The target was a flavodoxin-like domain-containing protein from Actinomycetota.

Target sequence: MARLLIVHHTVSPATRQLLEAVLEGARDDDIEGVEVRAEAALSATASDLLGADAVVLGTPANIGYMSGALKVFFDTVFYPAQGATEGLPYALYVHGDDDASGAVRSVESIAKGMGWRRHRPPVTVTGRPAARDREACWELGAVTALAALERA

Starting minibinder: GPGGEIVPLEDAVPMLRDFLPYLEERFNRMFERIEEDEELSGLSEEDKNGDAFDFMKFVFESFLRHNNIESADALRSIFLSHVDSLFAAR

Modelled complex:
């Protein structure tokens, strides 16, 4: 059984909608053999990460950076996971008011340093999520779940 | 999480200096990763250096937190001087 871990900081109706779309995509009936586990960034553990075959990260943009909660997740897992997550496929979604690029860079720089492999370009959403944004997050979940199967 | 007694600065300085070889290892590994990836290797040198610096800062902050050390100008100065020398040696 492959495992997809979703580590998210969900603080608004907008971030909730994006998370739910990712979960729906990852849990699509056409994808078999993937256990999908969603953990809040402040609750996710090094054991959760070390058990994962792929990861989706979700964060609001916080003034040009990722949320503090997602930063805490990275801090929690960095030392226990060092050397053990090379090549781990990851994907990212970010919700912001107007510019998500700083938040994207802040996550991607740490992921690069952890040796993780970006599986898809990040999904960035500004304002109220539209149907196309939810569809992009659905696809992000589905394709990252498939990446977990390939790695397992 | 953080707990226990705060490590005083006079003890923290030698701990950070002993940590610097690990920081250098992570710096070098990150550039290897960037240059091995077709998409990342095409970034400008400014963007590659920015990404590497952001990661080094994260590693330094994580070191302080895991060792129960408060940030201080002396520690930041040691970190920045070391990272500057790593960039210069490339």

All structures and binding changes here came from a model's predictions for each mutant, and none was measured.

## Mutant 1: R26F, F55K, F63Y

In the binder's first helix, Arg26 hydrogen-bonded to the backbone of target Gly113. In its second, Phe55 rested against target Phe78 and Gly113, and Phe63 grazed target Tyr79. Following R26F, F55K and F63Y, the target was predicted to be bound worse than by the parent sequence.

The model found no reliable placement for the mutant. A charged lysine probably suited the nonpolar site poorly, though any of the swaps could have contributed.

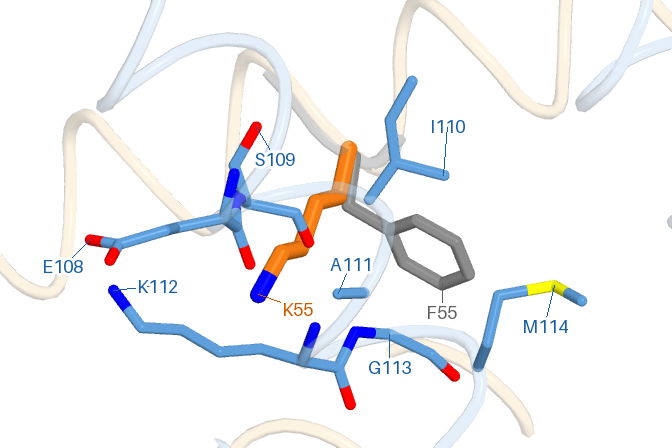
F55K is overlaid on the parent's pose near target Ile110, Lys112 and Gly113, with the old side chain gray, the new one orange and target residues blue. Here and below, any dashes link polar atoms that lie close in one sampled model; the discussion ignores those that don't recur across predictions.

## Mutant 2: D37Y, E39Q

In the binder's loop, Asp37 had no steady partner, while Glu39 formed a salt bridge with target Arg118. D37Y and E39Q were expected to render the binder less potent at binding than the parent sequence.

No dependable complex emerged. Both swaps removed negative charge, which may have reduced attraction to this basic stretch of the target.

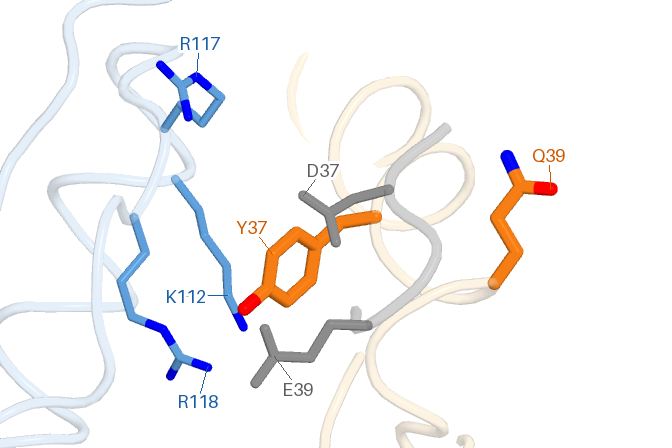
D37Y and E39Q are shown with target Lys112, Arg117 and Arg118.

## Mutant 3: E39V, F58E

E39V replaced the loop's partner for target Arg118, and F58E replaced a second-helix ring nestled among target Lys71, Phe74, Asp75, Phe78 and Ile110. This mutant's affinity was estimated to be lower than that of the parent sequence.

Its position was uncertain. Burying a carboxylate among hydrophobic residues, beside an aspartate, was plausibly costly, although the loop swap may also have mattered.

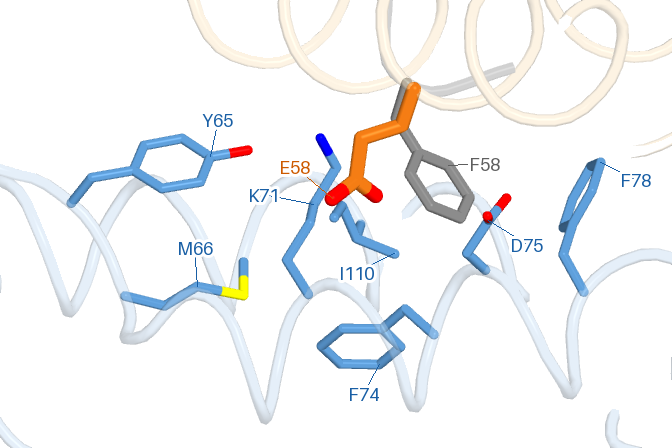
F58E is overlaid on the parent's pose among target Phe74, Asp75, Phe78 and Ile110.

## Mutant 4: R29G, S62T

The binder's first-helix Arg29 paired with target Glu86, and its second-helix Ser62 hydrogen-bonded to target Asp75. After R29G and S62T, the target was predicted to be bound about as well as by the parent sequence, which was retained.

Gly29 lost the salt bridge, while Thr62 kept the hydrogen bond and leaned on target Phe78 and Tyr79. Either both swaps mattered little, or their effects cancelled.

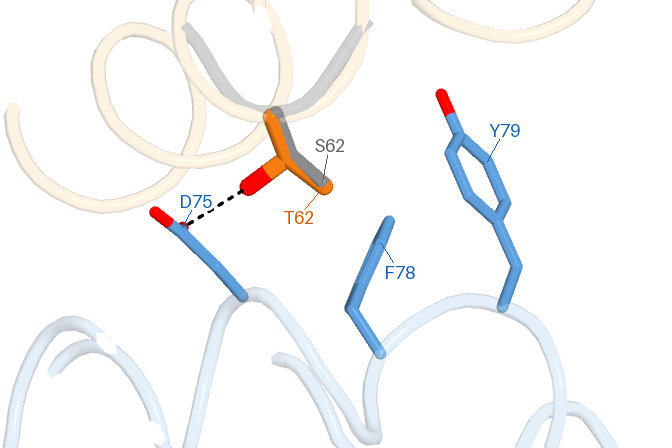
S62T is shown with target Asp75, Phe78 and Tyr79.

## Mutant 5: R33N, F63M

The binder's first-helix Arg33 hydrogen-bonded to the backbone of target Trp116, and its Phe63 brushed target Tyr79. R33N and F63M were predicted to make a weaker binder than the parent sequence.

The model could not settle on a binding mode. Asparagine lacks arginine's reach and charge, a possible cause that could not be separated from the loss of the ring.

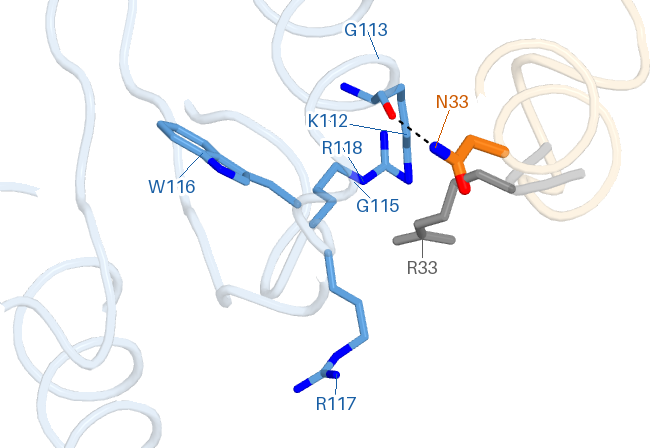
R33N appears beside target Gly113, Gly115 and Trp116.

## Mutant 6: D51H, F55Y

On the binder's second helix, Asp51 touched target Ser109 and formed a salt bridge with target Lys112, while Phe55 covered target Phe78 and Gly113. With D51H and F55Y, estimated affinity fell below that of the parent sequence.

The new contacts could not be assigned reliably. Tyrosine's hydroxyl may have fitted badly in a snug, nonpolar site, but histidine's part remained unknown.

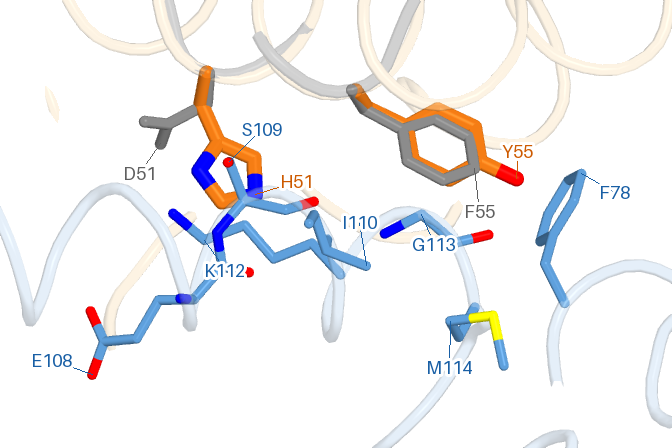
F55Y and D51H are overlaid on the parent's pose near target Phe78, Ser109, Lys112 and Gly113.

## Mutant 7: Y22E, D51W

The binder's first-helix Tyr22 lay against target Tyr79 and Gln82, hydrogen-bonding to the latter, and its Asp51 met target Ser109 and Lys112. Following Y22E and D51W, the target was predicted to be bound far better, and this mutant became the parent sequence.

Trp51 spread across target Arg105, Glu108 and Ser109, whereas Glu22 only skimmed the tyrosine's former partners. Binder Arg26 shifted from target Gly113 to Phe78 and Gln82. The broad indole, able to cover the aliphatic stems of charged side chains, seemed the likelier source of the gain, though it was not tested alone.

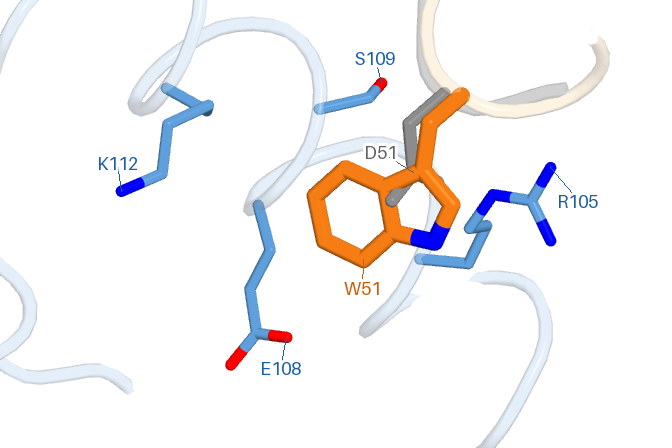
D51W is shown with target Arg105, Glu108, Ser109 and Lys112.

## Mutant 8: E61Q, R65W

The binder's second-helix Glu61 and Arg65 formed salt bridges with target Lys71 and Asp75, respectively. E61Q and R65W were expected to leave the binder less potent than the parent sequence.

Gln61 scarcely reached the lysine, and Trp65 lay against the aspartate without pairing charges. Binder His66 gained a hydrogen bond to that aspartate's backbone. Losing the lysine pairing, or accommodating tryptophan's bulk, may have outweighed it.

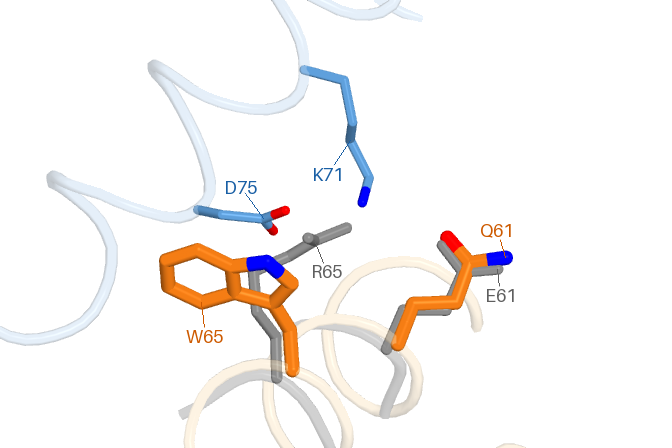
R65W and E61Q appear with target Lys71 and Asp75.

## Mutant 9: R33L, D37E

Binder Arg33 now paired with target Glu86, touched Lys112 and Gly115, and hydrogen-bonded to the Gly113 backbone. In the binder's loop, Asp37 paired with target Lys112. The R33L, D37E mutant's affinity was estimated to be far lower than that of the parent sequence.

No trustworthy arrangement was found. Leucine could supply neither of arginine's polar interactions, which probably mattered more than lengthening the loop's acid.

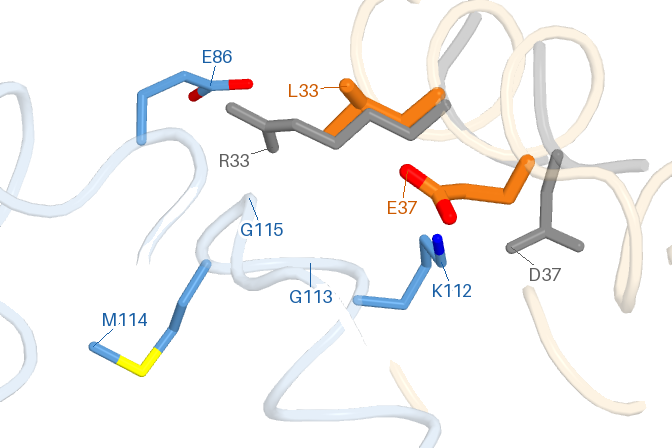
R33L and D37E are overlaid on the parent's pose near target Glu86, Lys112 and Gly113.

## Mutant 10: E22Y, F31L, W51A

In the binder's first helix, Glu22 grazed target Tyr79 and Gln82, and Phe31 had no lasting target contact. Binder Trp51 covered target Arg105, Glu108 and Ser109. After E22Y, F31L and W51A, the target was predicted to be bound far worse than by the parent sequence.

The binder sat differently, with Tyr22 and Leu31 unengaged and the Ala51 backbone hydrogen-bonded to target Arg120. Removing the indole likely cost an anchor, and F31L might have disturbed the binder's own packing.

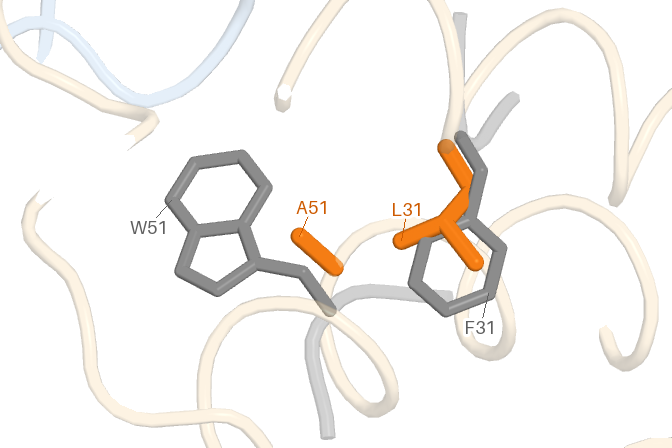
W51A and F31L are shown with the old binder laid onto the new pose and no target residue close enough to draw.

## Mutant 11: F19V, G50I, H66L

The binder's first-helix Phe19 lightly touched target Tyr79, and its second-helix His66 rested on the same ring. Earlier in the second helix, the Gly50 backbone hydrogen-bonded to target Arg105. F19V, G50I and H66L were predicted to render the binder far less potent than the parent sequence.

Val19 lost contact, Ile50 only brushed the arginine, and Leu66 stayed against the tyrosine. Branched isoleucine may have obstructed the backbone's close approach, while valine may have been too short.

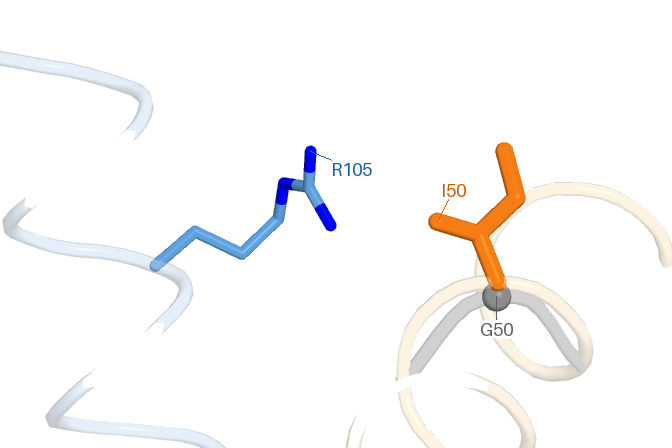
G50I is shown beside target Arg105.

## Mutant 12: R26A, F55L

Binder Arg26 lay on target Phe78 and hydrogen-bonded to target Gln82, while binder Phe55 met target Phe78 and Gly113. With R26A and F55L, estimated affinity was far below that of the parent sequence.

The model could not place this mutant with confidence. Both swaps shrank side chains around target Phe78, suggesting that this ring needed fuller cover.

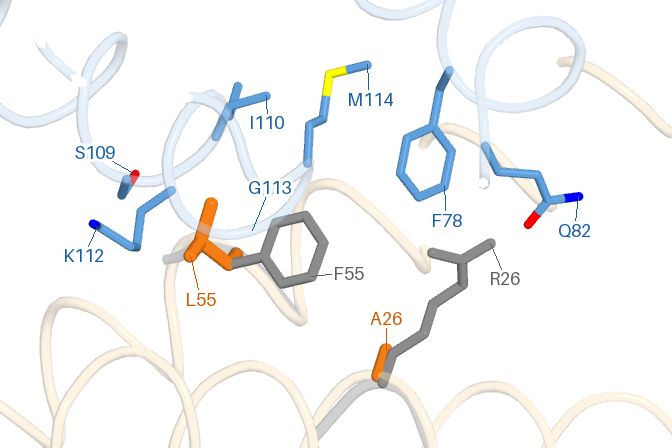
F55L and R26A are overlaid on the parent's pose near target Phe78, Gln82 and Gly113.

## Mutant 13: E22F, R26Q

Binder Glu22 made only glancing contact with target Tyr79 and Gln82. One turn along, binder Arg26 engaged target Phe78 and Gln82. Following E22F and R26Q, the target was predicted to be bound better, and both swaps entered the parent sequence.

Phe22 settled against target Phe78, Tyr79 and Gln82, and Gln26 preserved the hydrogen bond to target Gln82. A hydrophobic ring probably suited this aromatic patch better than a carboxylate, although the swaps were not separated.

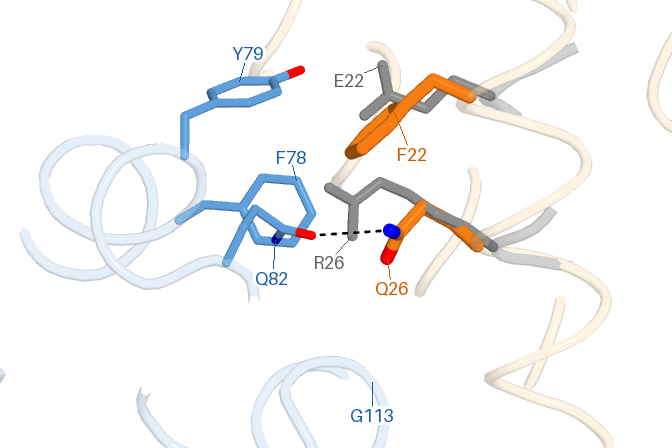
R26Q and E22F appear with target Phe78, Tyr79 and Gln82.

## Mutant 14: F19H, D47E, R65F

Binder Phe19 now rested on target Tyr79. On the binder's second helix, Asp47 had no steady partner, and Arg65 paired with target Asp75. F19H, D47E and R65F were expected to make the binder more potent, so this mutant became the parent sequence.

His19 kept the packing and added a hydrogen bond to the tyrosine, Glu47 grazed target Arg105, and Phe65 lay against the aspartate without a salt bridge. Binder Ser62 gained contacts with target Phe78 and the Asp75 backbone, and binder Phe63 with target Tyr79, while binder Phe58 left the aspartate. Closer seating around the aromatic patch may have explained the joint gain.

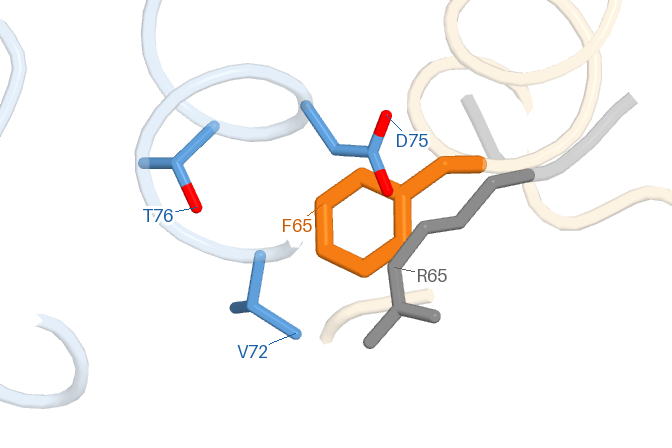
R65F is shown with target Val72, Asp75 and Thr76.

## Mutant 15: L40S, F55Q

Leu40 in the binder's loop leaned on target Lys112, and binder Phe55 on target Phe78 and Gly113. The L40S, F55Q mutant's affinity was estimated to be far lower than that of the parent sequence.

Ser40 hardly reached the lysine, and Gln55 kept only the glycine contact. Both polar replacements gave up hydrophobic packing, which new contacts elsewhere apparently could not offset.

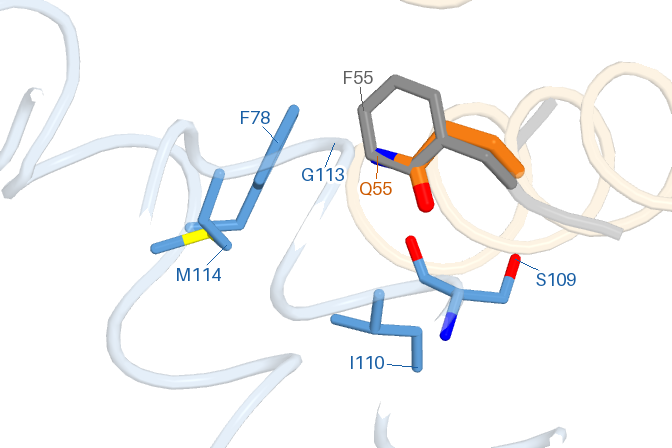
F55Q appears with target Phe78, Ile110 and Gly113.

## What the predictions favored

Mutant 14 was the best overall and was predicted to bind far better than the start, from which it differed by F19H, Y22F, R26Q, D47E, D51W and R65F.

Its sequence was: GPGGEIVPLEDAVPMLRDHLPFLEEQFNRMFERIEEDEELSGLSEEEKNGWAFDFMKFVFESFLFHNNIESADALRSIFLSHVDSLFAAR

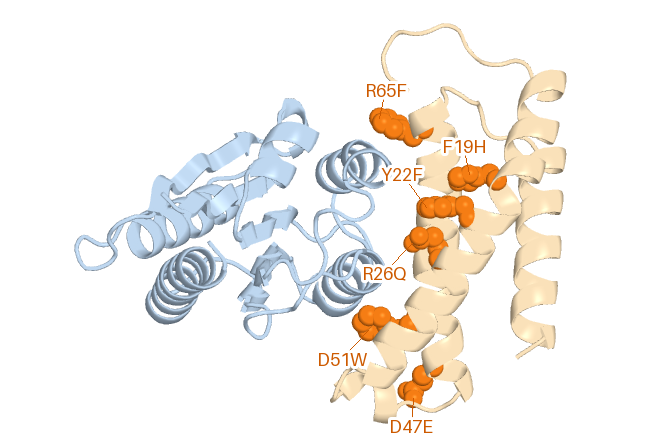
The whole final complex shows the target in pale blue and the binder in pale orange, with side chains that differ from the start as orange spheres.

The predictions favored a hydrophobic center, with binder Phe22, Phe55, Phe58 and Val59 surrounding target Phe78. They also favored a broad aromatic at binder position 51, over target Arg105, Glu108 and Ser109. Rings gathered around target Tyr79, including binder His19, which could both pack and hydrogen-bond. Binder position 62 accepted either serine or threonine beside target Asp75, and position 65 could do without a charge.

At the rim, the preferred design matched charges: binder Arg29 and Arg33 with target Glu86, and binder Asp37, Glu39, Asp54 and Glu61 with target Lys112, Arg118, Arg105 and Lys71, respectively.

The predictions disfavored mutants that replaced binder Phe55, even with tyrosine or leucine, put a charge at 58, added bulk at 50, or cut 26 or 51 to alanine. The same held for those that gave up binder Arg33, Glu39, Leu40 or Glu61. Because every mutant combined several swaps, each of these preferences remained an inference.